# Editing a minibinder against Elicitor-responsive protein 3

The target was Elicitor-responsive protein 3 from lamiids, or possibly one domain of it.

Target sequence: MVRGTLEVLLVGAKGLENTDFLCDMDPFVVITCRSQEKKSSVASGKGCDPEWNENFVFVLSGDVPELLIKILDSDGTSGDDFVGEAKIPLEPLFVEGSIPPMAYNVVKDEEYRGEIKVGLNFTFDEGGSEEFGGQEETYGGWKETSNSN

Starting minibinder: DEEVDRFARRLYLRLGGNPVYVRYQMAKALERYGPSDPEKIERVFDYFFERYLARGGDAEQYLRRAREARRFFPDHREVLDRFIRALEERARRQ

In silico complex, binder last:
């Protein structure tokens, strides 16, 4: 059972494609980890080569086979347009602990739509202080007898 | 076999060619074709490796990952050893 903290560095994307031949999209990213979902800011004015440099933190308390990264174009009256997605298997991260920023393919309808650069870090839970609740870890993880209710 | 090429293309679209995923791509190919179709497995492996090299990849880095990954698949040692020998030859030419 995988328990720990997943950190995602969303660096940017390159070569994003949609139906706009002028590359005037305002892309943002939705990162999904099991039932948790977090959104980036909108990268206005960067066209098909957006930069975010944003960090996201997910707490994992069970198996998560992959991280889903969706790219949407913030455009409009009826909602955002889907640009494409990257599905990143997490098992290699759990083995490596850290995967430095690298490009992952962005795919829509089984077609390449560009790439997204993401760094990943995972820190396994060691247990301990959470078993006692409210305990401060800076003291080496055991609590004083007079501190609880 | 065009079915194998479609599988390799779809897997490459998802994973790209980064060596950190070599073990994962090997597992997916071996899961799909098993020990009975070593030629199909080799075709998938070659698909990824050739594209990695075409983008300027370091053959030694790929080779290191492939050697590490081989130990997880004892039922497929013949096809993996052939592939690793081919990688070793390519690495000597870099």
């Amino acid at each position: 059972m995988v328990r720990g903290t997943l950190e995602v560095l969303l660096v940017g994307a390159k070569g994003l494609e949609n139906t706009d031949f002028l590359c005037d999209m305002d892309p943002f990213v939705v990162i999904t980890c099991r039932s948790q979902e977090k959104k980036s800011s909108v990268a206005s004015g960067k066209g098909c080569d957006p930069e975010w440099n944003e960090n996201f933190v997910f707490v994992l308390s069970g198996d998560v086979p992959e991280l889903l990264i969706k790219i949407l174009d913030s455009d409009g009256t009826s909602g955002d347009d889907f640009v494409g997605e990257a599905k990143i298997p997490l098992e290699p991260l759990f083995v490596e602990g850290s995967i430095p920023p690298m490009a992952y393919n962005v795919v829509k309808d089984e077609e390449y739509r560009g790439e997204i650069k993401v760094g990943l870090n995972f820190t396994f839970d060691e247990g301990g202080s959470e078993e006692f609740g409210g305990q401060e870890e800076t003291y080496g993880g055991w609590k004083e007898t007079s501190n609880s209710n | 076999d065009e079915e194998v090429d479609r599988f390799a293309r779809r897997l490459y679209l998802r994973l790209g060619g980064n060596p950190v995923y070599v073990r994962y791509q090997m597992a997916k190919a071996l899961e799909r074709y098993g020990p009975s179709d070593p030629e199909k497995i080799e075709r998938v492996f070659d698909y990824f490796f050739e594209r990695y090299l075409a983008r300027g990849g370091d053959a030694e880095q790929y080779l290191r990952r492939a050697r590490e990954a081989r130990r997880f698949f004892p039922d497929h040692r013949e096809v993996l050893d052939r592939f690793i020998r081919a990688l070793e030859e390519r690495a000597r030419r870099q």

Every structure and every effect on binding described here was computed, and none was measured.

## Candidate 1: V20H and Y21F

With V20H and Y21F, neighboring edits in the loop after its first helix, the binder was predicted to bind more tightly. V20 had rested against target E96, I99 and M102. Histidine kept I99 and M102, reached P100 and hydrogen bonded to E96. F21 gave up the tyrosine's hydrogen bond to target Y104 and its contact with M102, but stayed against P89, P92 and Y104 and added I88 and I99. Elsewhere, binder R9 lost its links to target E110 and E111.

A polar ring beside the glutamate and a nonpolar ring in the hydrophobic patch both made chemical sense, though neither could be credited separately. Both edits were carried forward.

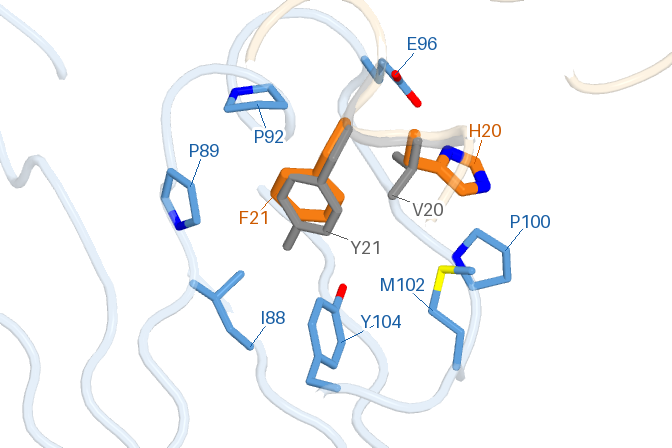
V20H and Y21F near target I88, P89, P92, E96 and Y104, with the old binder laid onto the new pose, old side chains in gray, new ones in orange and target residues in blue. These views use one predicted model apiece and draw its polar contacts as dashes; the text follows the consensus of the predictions, so the two can differ.

## Candidate 2: L13E and F72Y

The pair L13E and F72Y was strongly disfavored by the calculation, and no reliable pose emerged. In the best design so far, L13 on the first helix lay against target V107, E110 and Y112, with its backbone hydrogen bonded to N105. F72, on the fourth helix, only grazed target V95. A carboxylate in a partly hydrophobic site beside E110 seemed the likelier problem, but the edits were not separated. Neither was kept.

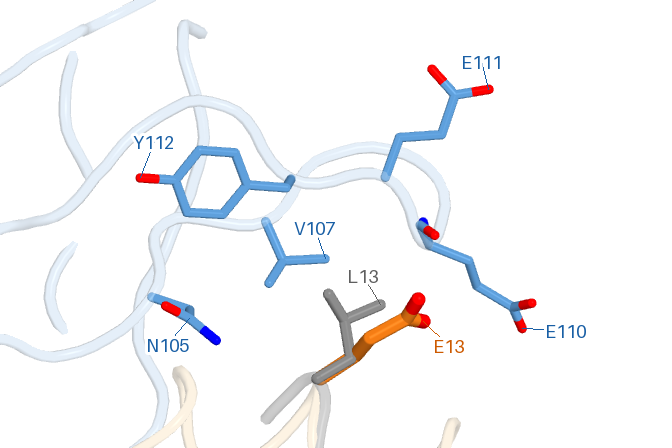
L13E laid onto the earlier design's pose, near target N105, V107, E110, E111 and Y112.

## Candidate 3: Y24R

Y24R, on the second helix, was predicted to destabilize the complex greatly. The tyrosine had covered target P89 and P92, whereas arginine touched only P89. Binder R14 now sat near the like charge of target K87, and L13 lost its backbone bond to target N105. R9 recovered its links to target E110 and E111, without rescuing the candidate. Aromatic rings stack well on prolines, and a flexible, charged chain was probably a poor substitute. Y24 stayed.

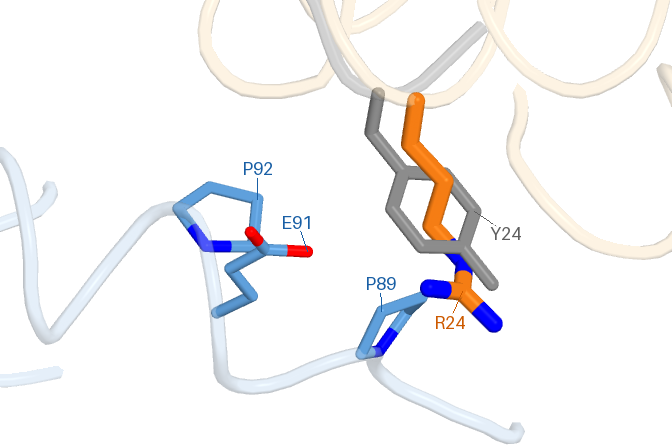
Y24R beside target P89, E91 and P92.

## Candidate 4: R14Y and H20N

Combining R14Y with H20N was computed to be highly unfavorable and left the binder without a dependable placement. R14, on the first helix, had formed a salt bridge with target E66 and a hydrogen bond to the backbone of K87. Tyrosine could not supply that charge. Asparagine might in principle still bond to target E96, but offered less surface than histidine for I99, P100 and M102. Either loss could have mattered, and both edits were dropped.

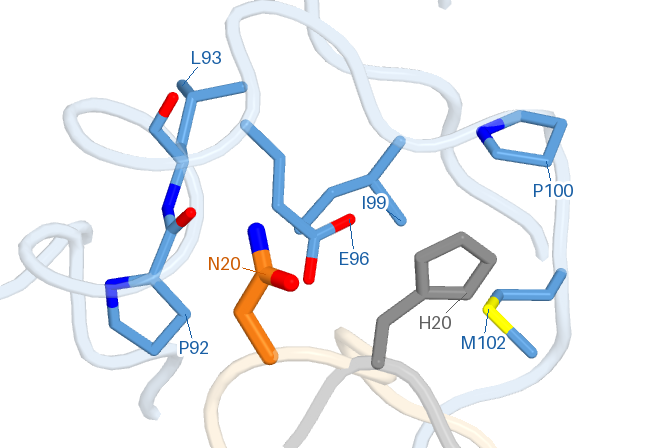
H20N laid onto the earlier design's pose, near target P92, E96, I99, P100 and M102.

## Candidate 5: R71N

R71N left predicted binding essentially unchanged. Neither side chain at this fourth-helix position made a lasting contact with the target, which fitted the result. Binder R9 regained its hydrogen bond to the backbone of target E110 with no evident benefit, and the edit was not adopted.

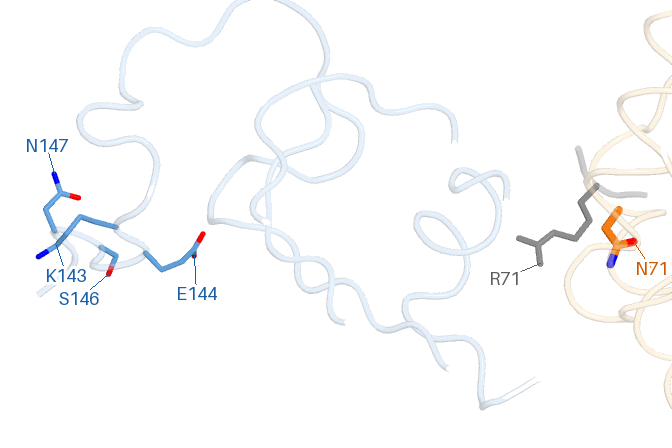
R71N with target K143, E144, S146 and N147.

## Candidate 6: L13I and R14Y

The candidate carrying L13I and R14Y was predicted to bind far more weakly, and could not be placed with confidence. Isoleucine is as hydrophobic as leucine, but branches closer to the backbone and may have fitted poorly among target V107, E110 and Y112. Tyrosine again removed the charge that paired with target E66. The blame could not be divided, and both edits were discarded.

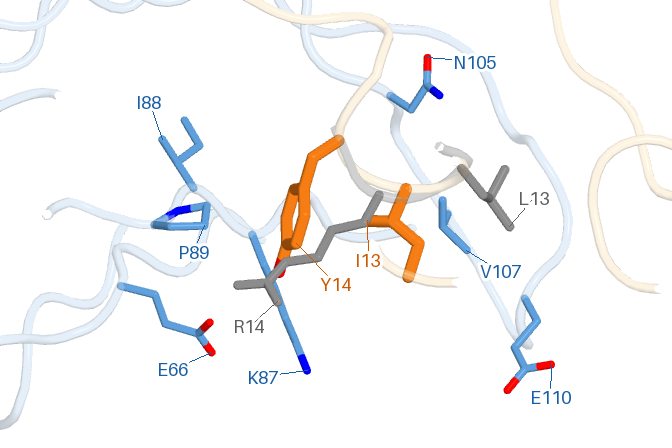
L13I and R14Y with target E66, K87, N105, V107 and E110.

## Candidate 7: L13F and R14K

The calculation heavily disfavored L13F together with R14K, again giving no trustworthy pose. Lysine preserved the positive charge, though not arginine's broad guanidinium group, which suits bonding to both target E66 and the K87 backbone. Phenylalanine put a larger, rigid group in the leucine's site. Keeping the charge was insufficient in this pairing, which said little about lysine alone. Neither edit was retained.

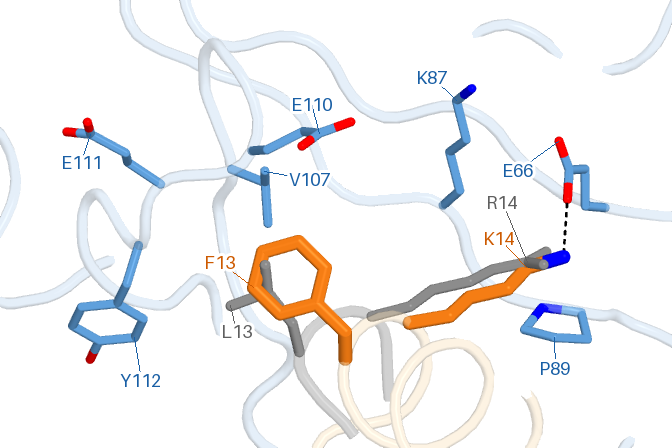
L13F and R14K with target E66, K87, V107, E110 and Y112.

## Candidate 8: L13A and H20Y

L13A with H20Y was predicted to destabilize the complex severely. A13 kept the backbone bond to target N105 but lost the packing on V107, E110 and Y112. Y20 lay against target E96, I99, P100 and M102 without the histidine's hydrogen bond to E96, while binder N18 gained one to target Y104. Emptying the leucine's site was a plausible cause, although the loop edit may have contributed. The best design so far stood.

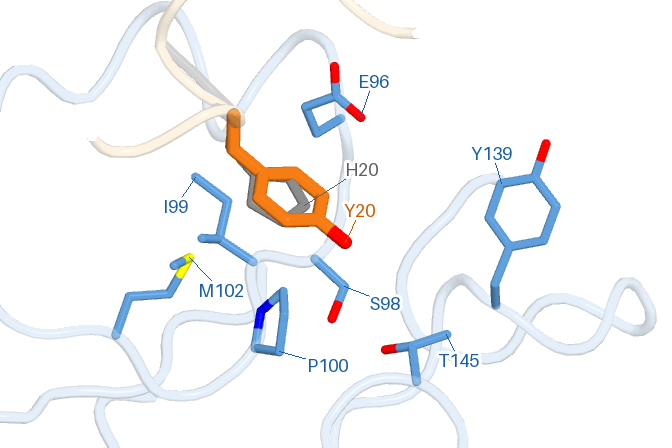
H20Y near target E96, I99, P100 and M102, with the old binder laid onto the new pose.

## Candidate 9: L13S

On its own, L13S was computed to be very unfavorable, with no credible pose. Here the loss could be assigned to position 13. Serine is small and polar and could hardly cover target V107 and Y112, suggesting that the leucine's nonpolar bulk helped anchor the first helix. The edit was rejected.

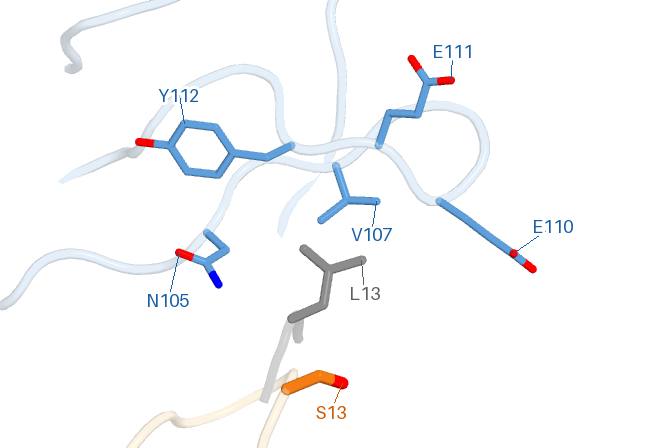
L13S with target N105, V107, E110, E111 and Y112.

## Candidate 10: L13F

With L13F alone, the binder was predicted to bind much more weakly. The ring still met target V107 and E110, but both the Y112 contact and the backbone bond to N105 disappeared. Hydrophobicity was therefore not enough. The site seemed to need leucine's size and shape, filling the space while letting the backbone approach N105. L13 remained.

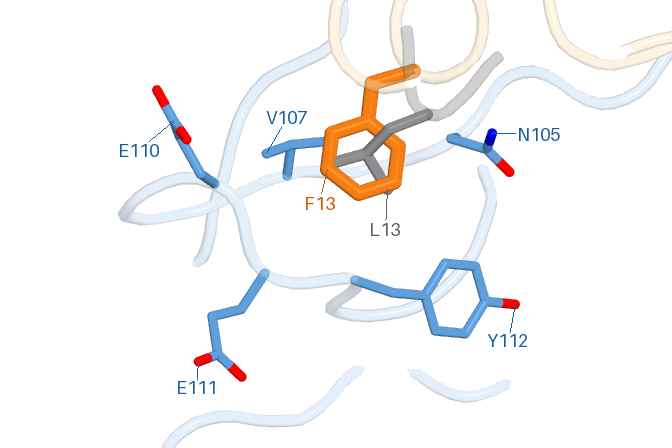
L13F with target N105, V107, E110, E111 and Y112.

## Candidate 11: R23F

R23F, on the second helix, was computed to be about neutral. The arginine's salt bridge with target E91 gave way to packing on Y139 and W142, near the target's C-terminus. Binder A27 and E31 also engaged W142, and R10 touched target E110, while R65 lost its salt bridge with target E96. The new contacts may simply have offset the lost charge pairs. The edit was not carried forward.

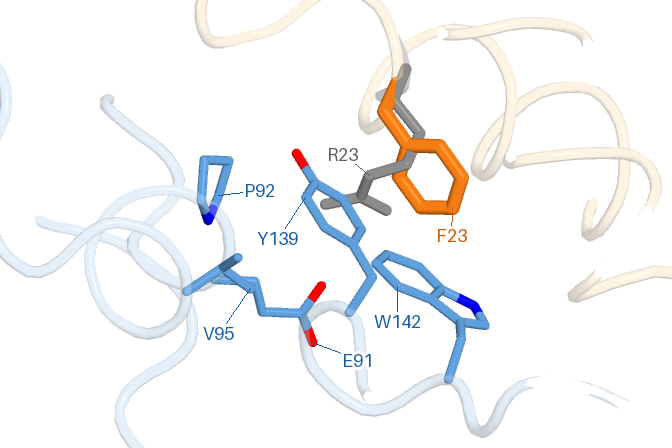
R23F with target E91, P92, V95, Y139 and W142.

## Candidate 12: E68N

The calculation was largely indifferent to E68N. Neither glutamate nor asparagine engaged the target consistently from this spot on the fourth helix, so removing the charge had no obvious interaction to make or break. E68 was left in place.

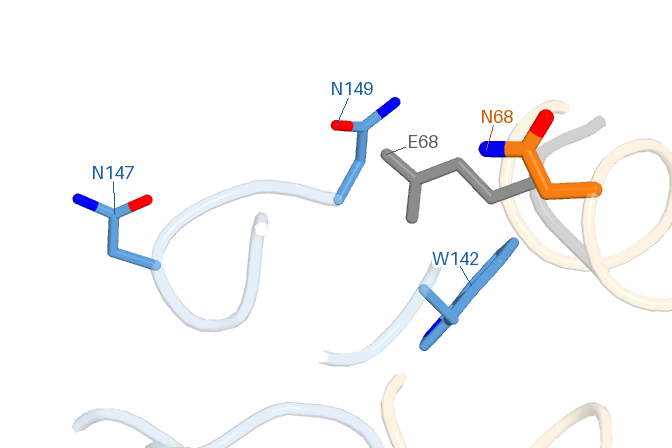
E68N with target W142, N147 and N149.

## Candidate 13: L15F

L15F, at the end of the first helix, was disfavored by the calculation. Phenylalanine packed on target P89 as leucine had, but nearby binder L13 lost its backbone bond to target N105 and its contact with Y112. Binder R9 bonded to the target E110 backbone and R23 touched V95, without making up the difference. The larger ring may have nudged L13 out of its seat, and the edit was dropped.

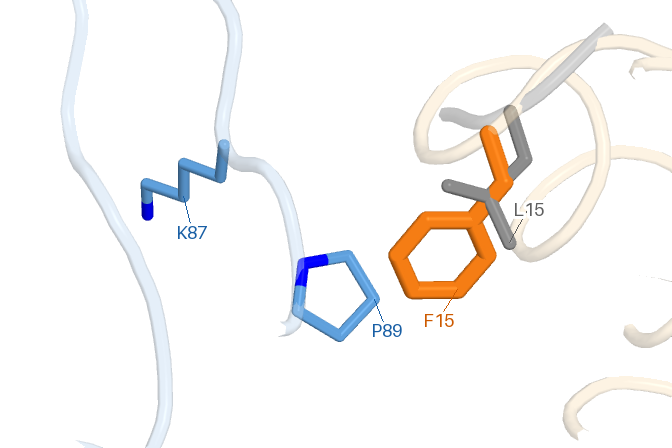
L15F beside target K87 and P89.

## Candidate 14: F72H

F72H was predicted to stabilize the complex. The phenylalanine had only brushed target V95, and histidine made no persistent contact. Binder R9 recovered its backbone bond to target E110 and its salt bridge with E111, while H20 lost touch with target M102.

These contacts did not really explain the gain, since the same R9 links had appeared with Y24R. A more polar ring may have suited a position that buried little against the target. F72H joined the best design so far.

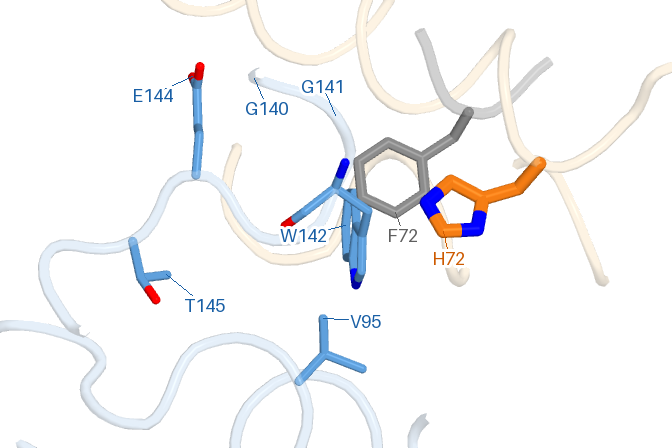
F72H with target V95, G140, G141, W142, E144 and T145.

## Candidate 15: H76V and D81S

Together, H76V and D81S were computed to be unfavorable. Position 76 lay in a loop and position 81 on the fifth helix, and neither held a contact with the target before or after. The interface offered no explanation, though an effect on the binder's own fold was possible. Neither edit was kept.

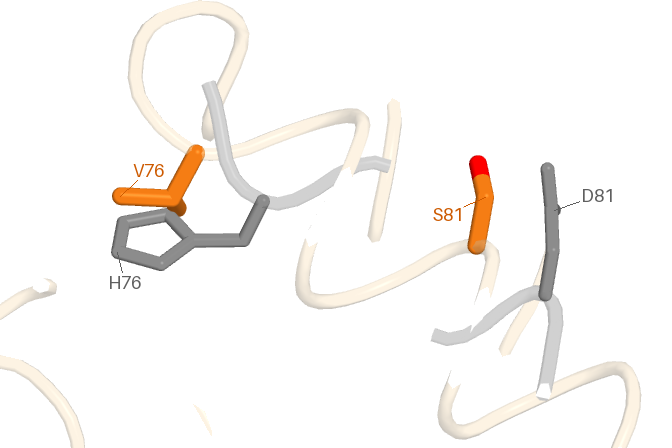
H76V and D81S, with no target residue close enough to be drawn.

## Candidate 16: L13F and R71L

Pairing L13F with R71L was predicted to weaken binding greatly. The binder shifted, leaving F13 only skimming target N105, V107 and E110. Binder Y12 lost its backbone bond to target N105, and R9 its salt bridge with E111. Position 71 remained out of steady contact. Because L13F had been very costly alone, it was the probable cause, and both edits were set aside.

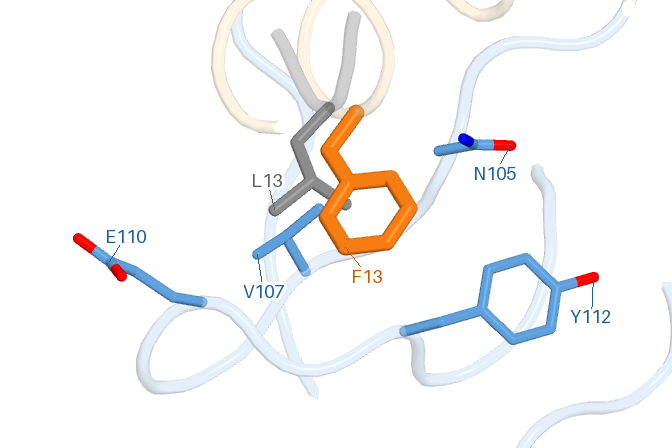
L13F with target N105, V107, E110 and Y112.

## Candidate 17: R23K and R71L

R23K with R71L was disfavored by the calculation. Despite its charge, lysine did not keep the salt bridge with target E91 and only grazed V95, while L71 made no stable contact. Binder H20 regained target M102, but R9 lost E111 and L13 lost Y112. R23F had given up the E91 bridge at no net cost, so lysine perhaps lacked the ring's compensating packing. R71L may also have contributed, and neither edit was adopted.

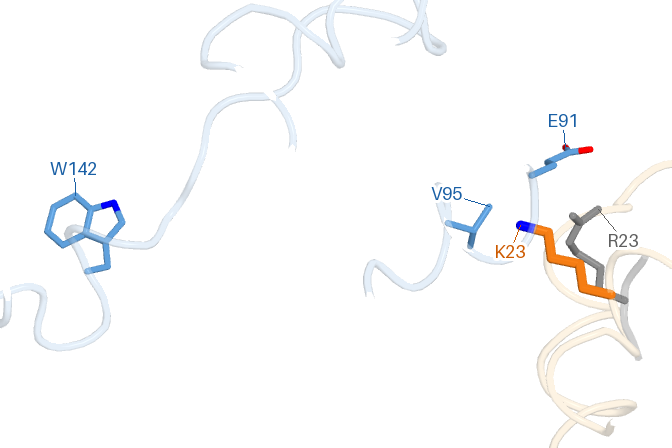
R23K with target E91, V95 and W142.

## What the predictions favored

The best design overall was candidate 14, carrying V20H, Y21F and F72H. It had a confidently modelled interface and was predicted to bind far more tightly than the starting design.

Final sequence: DEEVDRFARRLYLRLGGNPHFVRYQMAKALERYGPSDPEKIERVFDYFFERYLARGGDAEQYLRRAREARRHFPDHREVLDRFIRALEERARRQ

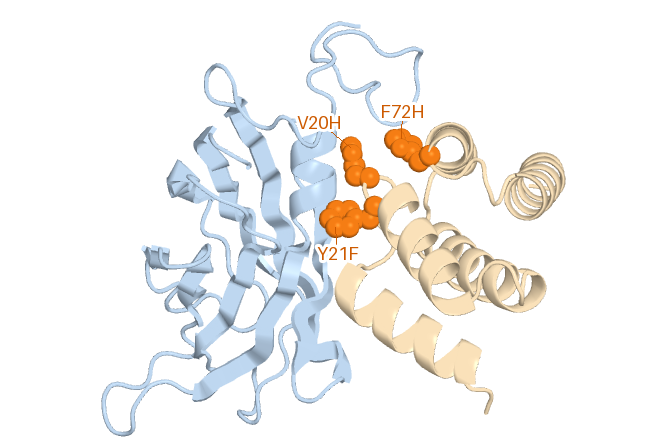
The final complex, with the target in pale blue, the binder in pale orange and the side chains changed by V20H, Y21F and F72H as orange spheres.

Most clearly, the predictions favored leucine at binder position 13, seated against target V107, E110 and Y112, with the backbones of Y12 and L13 bonded to N105. Every candidate that replaced it fared far worse, including those with serine or phenylalanine alone.

The target's hydrophobic patch of I88, P89, P92 and Y104 was best served by aromatic rings at binder positions 21 and 24, with leucine at 15. Histidine at 20, favored together with F21, joined a hydrogen bond to target E96 with packing on I99 and P100.

Around this core, binder R9, R14, R23, R55 and R65 paired with target E111, E66, E91, E115 and E96, respectively. These bridges did not all appear essential: R23 could be traded for aromatic packing, and the R9 bridge came and went. R14 was changed only alongside other edits, so keeping it was the cautious choice. At the margin, histidine was favored over phenylalanine at 72, while asparagine at 68 or 71 made little difference.

The predictions argued against shrinking or enlarging L13, adding bulk at 15, putting arginine against the prolines at 24, and assuming that residues away from the interface could be changed freely.